The surface this binder covers is a mostly helical face of a death-on-curing family toxin from an Alphaproteobacteria type II toxin-antitoxin system. It combines a hydrophobic patch of tryptophan, proline and leucines with many acidic side chains, bordered by strands and loops.

Target sequence: MTRPKWLPEWLVYEVHEDQIAEHGGAAGVRDAGLLDSALARPLNAFAYGVEDIFDLAALYAAGVVKNHPFVDGNKRTGFILSELFLNANGWSLDAADDDVIASVLLLAGGEWDEQNYAAWLRENASRTAA

Starting minibinder, 72 residues: MSRREKRQIRVLLRLLRIIARFLKRSYEKKYGKKITLKEAIEYYSGNGMDELSREMIQPMLDLAIKIFGKMR

Here is the predicted structure of the unmutated complex.
Amino acid sequence: MTRPKWLPEWLVYEVHEDQIAEHGGAAGVRDAGLLDSALARPLNAFAYGVEDIFDLAALYAAGVVKNHPFVDGNKRTGFILSELFLNANGWSLDAADDDVIASVLLLAGGEWDEQNYAAWLRENASRTAA
Amino acid sequence: MSRREKRQIRVLLRLLRIIARFLKRSYEKKYGKKITLKEAIEYYSGNGMDELSREMIQPMLDLAIKIFGKMR
Repeated sequence: MTRPKWLPEWLVYEVHEDQIAEHGGAAGVRDAGLLDSALARPLNAFAYGVEDIFDLAALYAAGVVKNHPFVDGNKRTGFILSELFLNANGWSLDAADDDVIASVLLLAGGEWDEQNYAAWLRENASRTAA
Repeated sequence: MSRREKRQIRVLLRLLRIIARFLKRSYEKKYGKKITLKEAIEYYSGNGMDELSREMIQPMLDLAIKIFGKMR
């Protein structure tokens, strides 16, 4: 059983800073405990037996989007983490920017749960290998 | 260039930016003085790389190399 390649915690902070520099807003962690909780979700799910890469990627996105641990940029940060996790694990996303935005808004608004978002990721990703 | 390839380039450029910033922050934390991103890259491209925790940086370096290799 191949262990997923997890995103290191330092990367999460740098991703947040990078998207704030690109898109604006206030940088910083609003609630460190909620950030720790968000980042624990995919690791805990794996320990509980969740091995599907798309399910784990969706937990990265959902944790940040729903817990709102940063001052700003939680939607963008959550998406970027899910995309980086997919890439680290051999999948690349092929979706128009408008479709990406719509998917994250559905997740943030509660119209989609994590399983819906994972299904969208799965439908829009291809193996990087060829 | 396909949409997928454009997205992959964006992912790569983001990784390179955040790796560079991580190197800068690591230097500034360790030595207590500010440097530019260019200076940090130059320092760690030489012998300074041995000073980094490889476990912290290597997975993201490996990812960037993998993405770059697939674009050929």

The binder lays its arginine-rich helix 1 along the target's acidic residues, while helix 3 runs past the target's Trp10, Leu11 and Ala88. All structures and binding effects here are computed judgments about a modelled interface, not measurements. Each mutant is made from, and compared with, the incumbent, the best design so far.

## Mutant 1: R7L, Q8T, K70Y

What happens when the binder takes R7L and Q8T in helix 1 and K70Y in helix 3? The combination is predicted to be strongly deleterious. In the incumbent, Arg7 forms salt bridges to target Glu83 and Asp97 and hydrogen-bonds to the backbone of Ala95. Binder Gln8 bonds to target Asn87, and Lys70 rests against the target's tail. The mutant cannot be placed reliably on the target. Losing Arg7 is a plausible cause, though it is not tested alone.

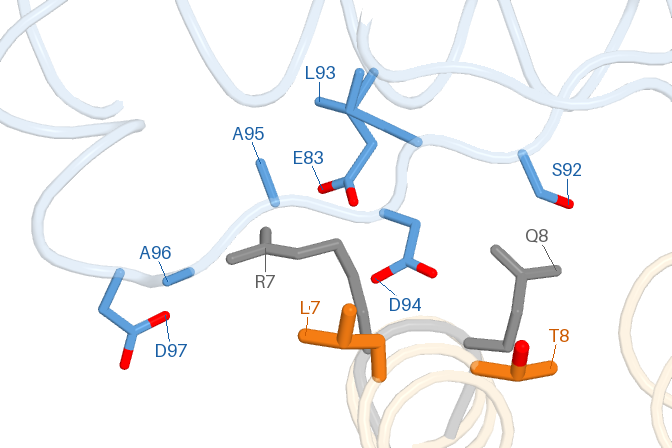
R7L and Q8T near target Glu83, Ala95 and Asp97, with old side chains gray, new ones orange and target residues blue. In every panel, a dashed line is a polar contact in that particular model; only those that persist from model to model count as bonds in the text.

## Mutant 2: L15F, I57L, K66Q

How does L15F in helix 1 fare with I57L and K66Q in helix 3? This is a far poorer predicted binder. Position 15 trades its packing against target Leu84 for a graze of Leu11, position 57 leaves target Trp10, and Gln66 adds only faint contacts. Binder Arg14 also switches from target Asp18 and Glu22 to Glu83, suggesting a wider disturbance of the fit.

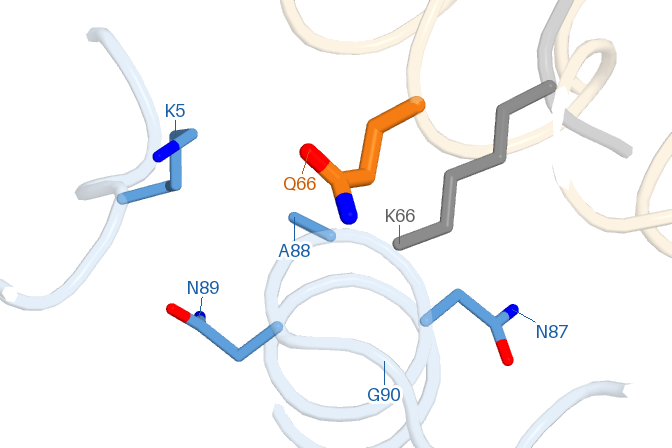
K66Q beside target Lys5, Asn87 and Ala88.

## Mutant 3: I57D

What does I57D alone do in helix 3? It is expected to hurt greatly. Ile57 lies against target Trp10, whereas Asp57 finds no lasting partner, and binder Met56 loses its backbone hydrogen bond to that tryptophan. A carboxylate is costly to remove from water and probably makes a poor cover for an aromatic ring.

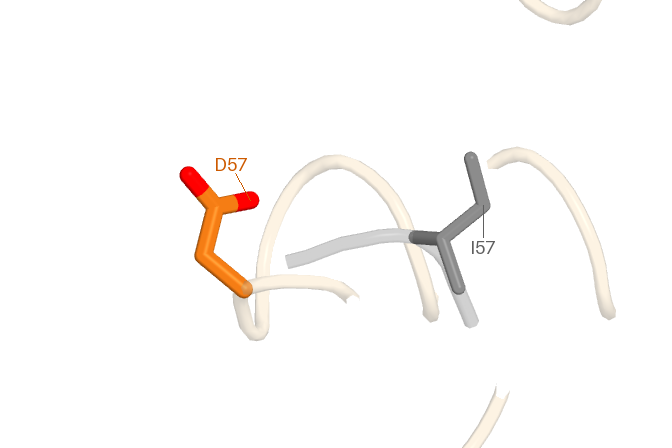
I57D, with the old binder overlaid on the new pose and no target residue near enough to draw.

## Mutant 4: R4K

Does R4K, exchanging one base for another early in helix 1, matter? It is predicted to be neutral. Lysine keeps arginine's contact with target Asp94 and adds hydrogen bonds to Ser126 and the backbone of Arg127, while binder Gln8 loses its bond to target Asn87. New hydrogen bonds need not bring a net gain.

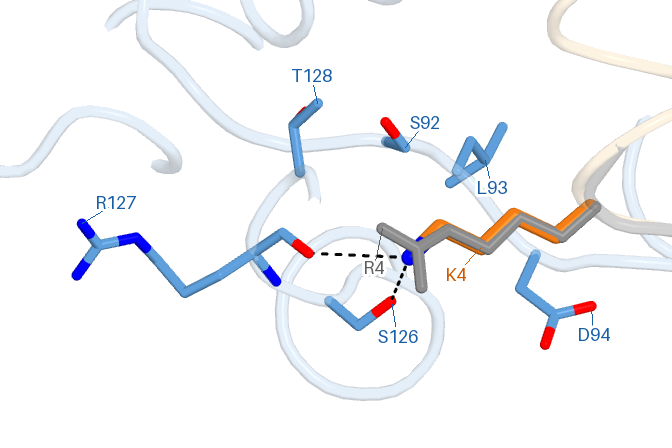
R4K among target Asp94, Ser126 and Arg127.

## Mutant 5: R3K, F22I, K70M

What follows from R3K and F22I in helix 1, plus K70M? Together they are predicted to diminish binding. The binder adopts a different pose, without Arg3's salt bridge to target Asp94 or Lys70's contacts with target Thr128 and Ala129. Position 22 moves from target Trp10 to Glu14 and Val15. The shift cannot be assigned to any one mutation.

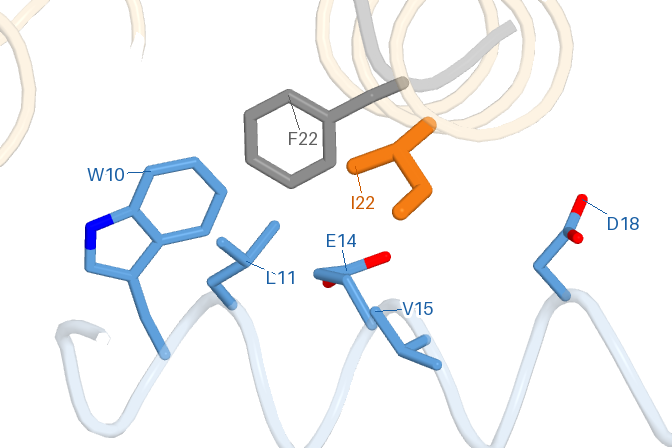
F22I near target Trp10, Glu14 and Val15, with the old binder overlaid on the new pose.

## Mutant 6: R21A, M60L, K70E

How do R21A in helix 1 and M60L and K70E in helix 3 compare with the incumbent? Predicted binding is about the same. Ala21 gives up the salt bridge to target Asp18, Leu60 keeps target Trp10 and Leu11 but misses Pro8, and Glu70 still meets target Thr128. The Arg21 bridge seems dispensable, perhaps because binder Arg14 and Arg17 also pair with Asp18.

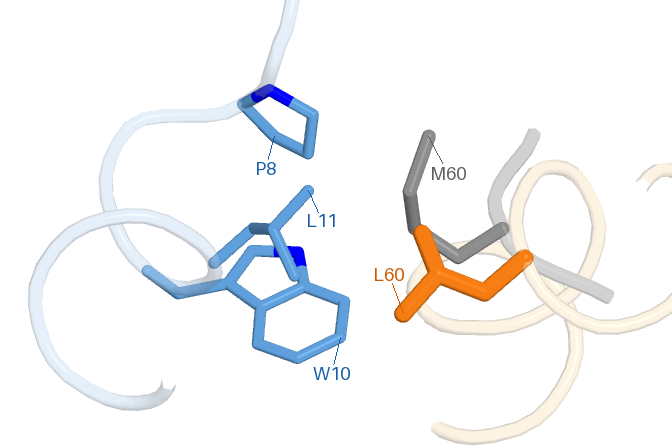
M60L beside target Pro8, Trp10 and Leu11.

## Mutant 7: L15V

What comes of shortening a helix 1 side chain with L15V? The calculation finds little difference. Valine only brushes target Leu84, where leucine sits snugly. Binder Ile18 trades target Asp18 for Trp10, and binder Arg21 loses its salt bridge. Position 15 appears to tolerate a smaller aliphatic group.

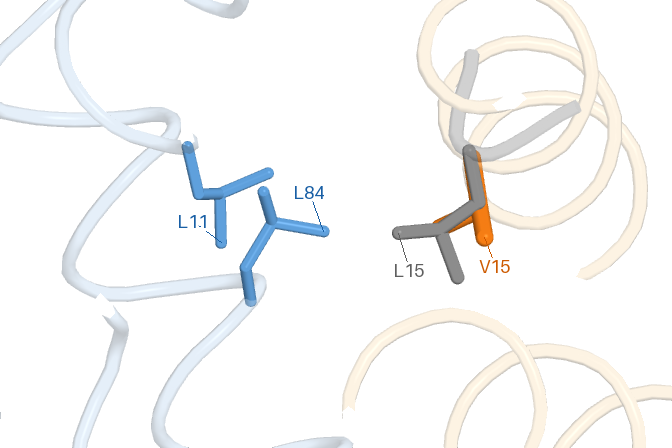
L15V with target Leu11 and Leu84.

## Mutant 8: R4Y, L15F, R17H

What if R4Y, L15F and R17H add rings along helix 1? The calculation strongly disfavors this mutant. Tyr4 still meets target Asp94 and Phe15 still meets target Leu84, but His17 offers target Asp18 a hydrogen bond in place of a salt bridge. Binder Arg7 and Gln8 lose contacts too. L15F also appears in mutant 2, so its bulk is a suspect, as is the lost charge at 17.

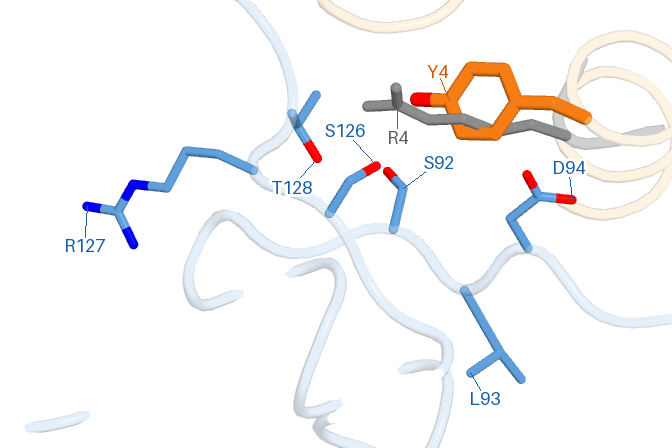
R4Y near target Ser92 and Asp94.

## Mutant 9: R4E

What does reversing a charge with R4E do? It is predicted to be beneficial, and this mutant becomes the incumbent. Glu4 stays against target Asp94, despite their like charges, and gains a hydrogen bond to target Ser92. Binder Ile18 also reaches target Trp10. These gains may outweigh the repulsion, which charge alone would not lead one to expect.

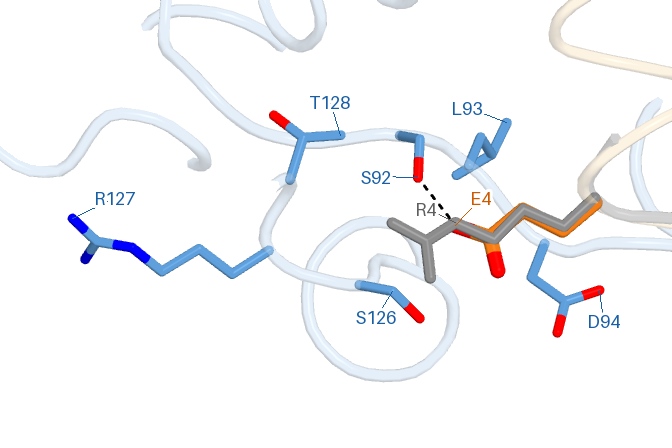
R4E among target Ser92, Asp94 and Ser126.

## Mutant 10: R10E, R21V, L63A

With Glu4 carried forward, how do R10E, R21V and L63A fare? They are expected to hurt severely. Helix 1 loses the salt bridges from Arg10 to target Asp97 and from Arg21 to target Asp18. In helix 3, Ala63 keeps target Asn87 but loses Ala88. Since mutant 6 tolerates losing Arg21, an acid near Asp97 or thinner packing at 63 is the likelier cause.

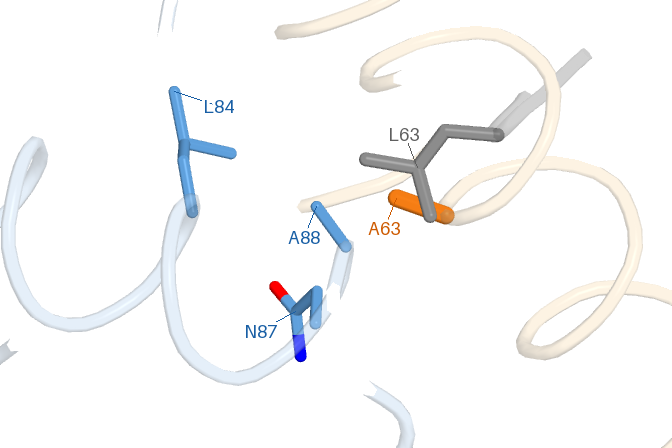
L63A beside target Leu84, Asn87 and Ala88.

## Mutant 11: F22Y

What is the effect of adding a hydroxyl in helix 1 with F22Y? The result is a poorer predicted binder. Phe22 contacts target Trp10 and Glu14, while tyrosine keeps only Trp10. Binder Arg25 gains a salt bridge to target Glu17, however, so the contacts do not clearly explain the decline.

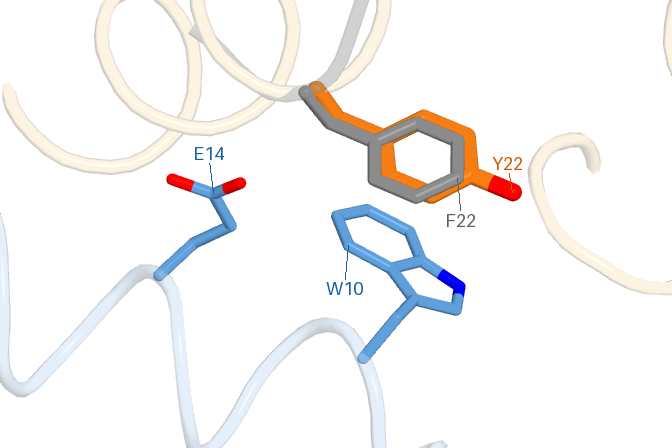
F22Y with target Trp10 and Glu14.

## Mutant 12: V11T, R21N, M60W

Where do V11T and R21N in helix 1, with M60W in helix 3, lead? They are predicted to boost binding, and all three join R4E in the new incumbent. Trp60 keeps methionine's contacts with target Pro8, Trp10 and Leu11 and extends to Leu7 and Ala88. Thr11 loosens its contact with target Glu83, and Asn21 drops the bridge to target Asp18. Broader hydrophobic coverage by the indole is a likely source of the gain, although no mutant isolates it.

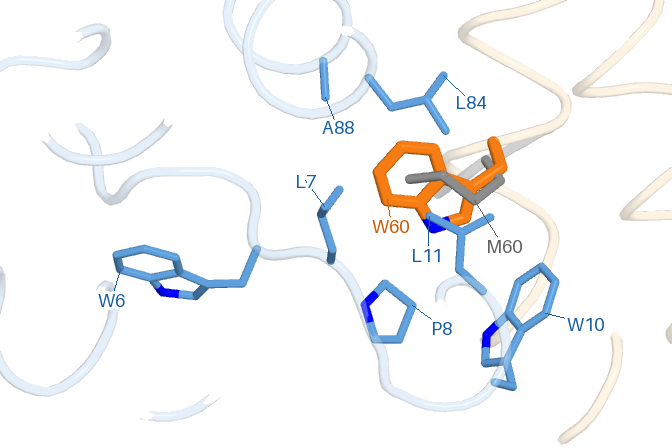
M60W among target Leu7, Pro8, Trp10, Leu11 and Ala88.

## Mutant 13: E4K, L52T, W60F

How does this incumbent respond to E4K, L52T and W60F? Predicted binding falls steeply. Phe60 holds none of tryptophan's contacts, and Lys4 loses the hydrogen bond to target Ser92. Thr52 newly meets target Trp6, while binder Met56 moves from target Trp10 to Leu7 and Pro8. Helix 3 seems to settle differently on the hydrophobic patch.

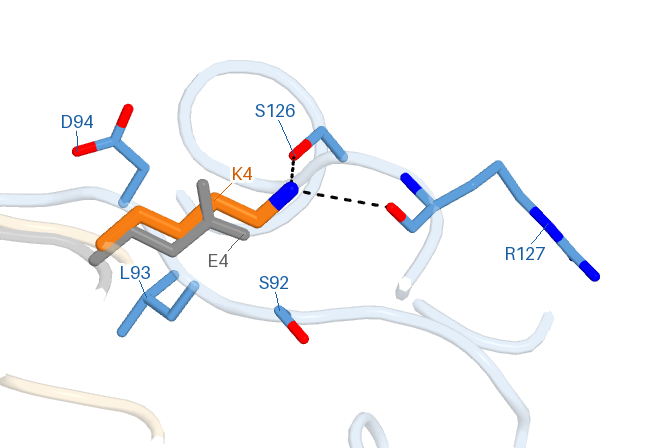
E4K near target Ser92, Asp94, Ser126 and Arg127.

## Mutant 14: R14F

What happens when R14F swaps charge for an aromatic ring midway along helix 1? The mutation is predicted to be deleterious. Phe14 keeps target Ile80 and adds Val15 and Leu84, but lies against Asp18 without arginine's salt bridge. Binder Glu4 and Ile18 also lose contacts. The added hydrophobic packing apparently fails to repay these losses.

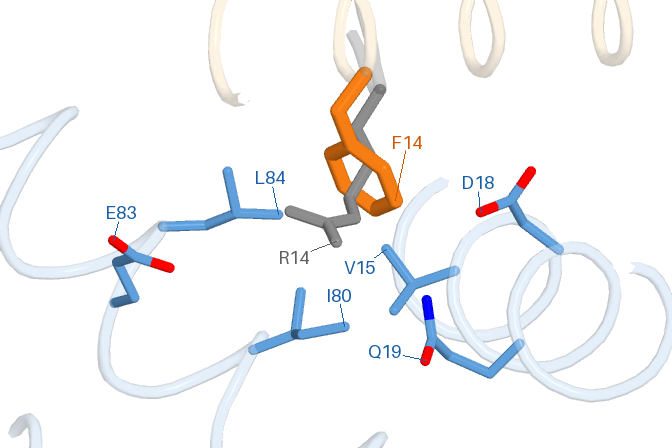
R14F among target Val15, Asp18, Ile80 and Leu84.

## Mutant 15: F22Y

What does F22Y do in the incumbent that carries Trp60? Here it is predicted to be neutral, and Phe22 stays. Tyrosine retains both target Trp10 and Glu14, and binder Met56 regains its backbone hydrogen bond to Trp10. The contrast with mutant 11 suggests that the hydroxyl's cost depends on the surrounding design.

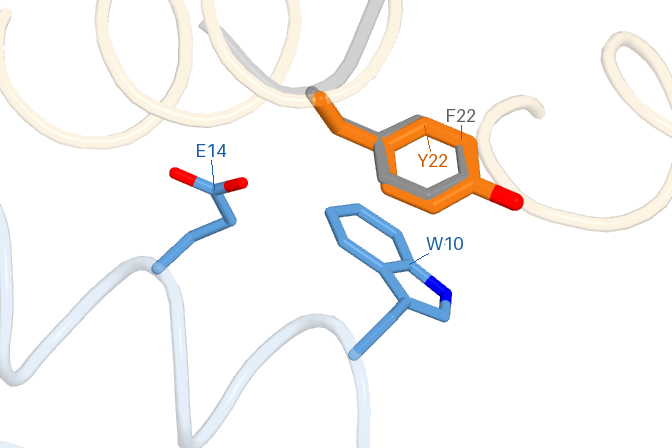
F22Y beside target Trp10 and Glu14.

## Mutant 16: E4K

How does E4K behave by itself? Binding is expected to stay much the same. Lysine loses target Ser92 but keeps the Asp94 contact and a hydrogen bond to Ser126. Position 4 thus seems not to require an acid in this design, and the drop in mutant 13 probably involves L52T, W60F or both.

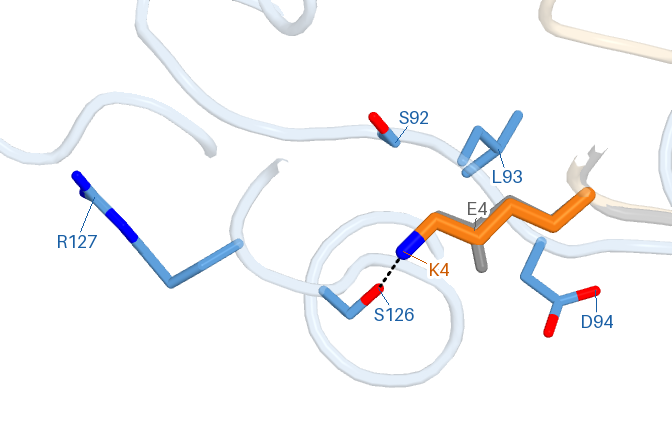
E4K with target Ser92, Asp94 and Ser126.

## Mutant 17: R14A, R17Y, W60L

What results from R14A and R17Y in helix 1, combined with W60L? The set is heavily disfavored by the calculation. It removes the arginines that bridge to target Asp18 and shrinks the side chain covering the hydrophobic patch. No trustworthy bound arrangement emerges, so the new contacts are unknown. Weakening both helices at once may be too much.

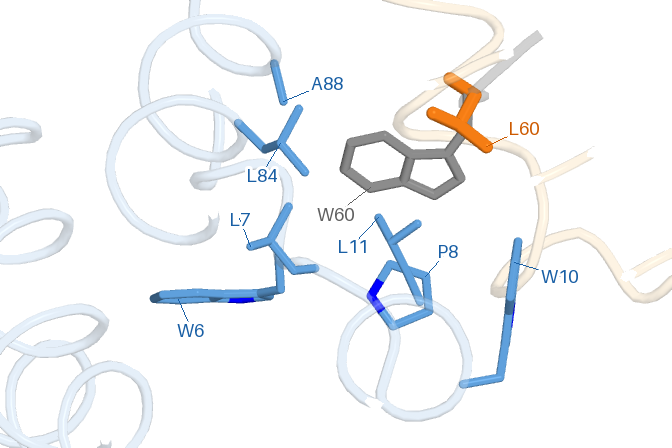
W60L near target Leu7, Pro8, Trp10 and Leu11.

## Mutant 18: R14K, R17N, W60F

What if the same positions take R14K, R17N and W60F? This mutant is a much poorer predicted binder. Lys14 stays against target Ile80 but no longer bridges to Asp18, to which Asn17 gives only a hydrogen bond. Phe60 keeps target Leu7, Pro8 and Leu11 but loses Trp10 and Ala88. Similar chemistry apparently cannot replace reach and shape here, though the individual costs are unresolved.

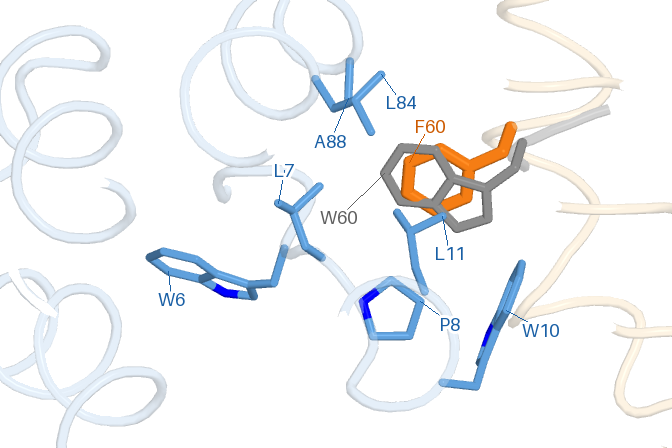
W60F among target Leu7, Pro8, Trp10, Leu11 and Ala88.

## What the target wants

The best predicted binder overall is mutant 12, which carries R4E, V11T, R21N and M60W. It is favored over the start, and its interface is modelled with confidence.

Final sequence: MSREEKRQIRTLLRLLRIIANFLKRSYEKKYGKKITLKEAIEYYSGNGMDELSREMIQPWLDLAIKIFGKMR

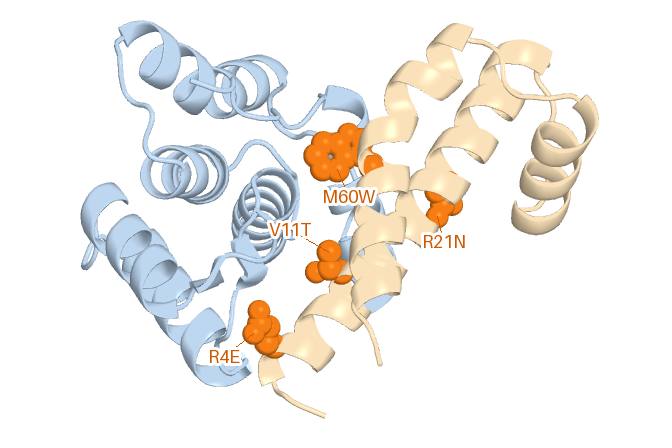
The final complex, with the target pale blue, the binder pale orange and side chains that differ from the start as orange spheres.

The predictions favor a helix 1 that meets the target's acids with arginines: Arg3 at Asp94, Arg7 at Glu83 and Asp97, Arg10 at Asp97, Arg14 and Arg17 at Asp18, and Arg25 at Glu14. Of these, only Arg14 is tested alone. Binder position 21 can do without charge. At position 4, glutamate is favored over the starting arginine, and lysine does about as well as glutamate in the final design.

They also favor broad hydrophobic cover around target Trp10 and Leu11, supplied by binder Ile18, Phe22, Met56, Ile57 and Trp60, with Leu15 and Leu63 against target Leu84 and Ala88. Tryptophan appears the best choice tried at 60, though it always changes alongside other positions, and leucine or valine suits 15.

The clearest things to avoid in these predictions are aspartate at binder position 57 and phenylalanine at 14, while tyrosine at 22 is neutral at best. Combined mutations also caution against phenylalanine at 15, shrinking Trp60 or Leu63, and removing the arginines at 7, 10 and 17.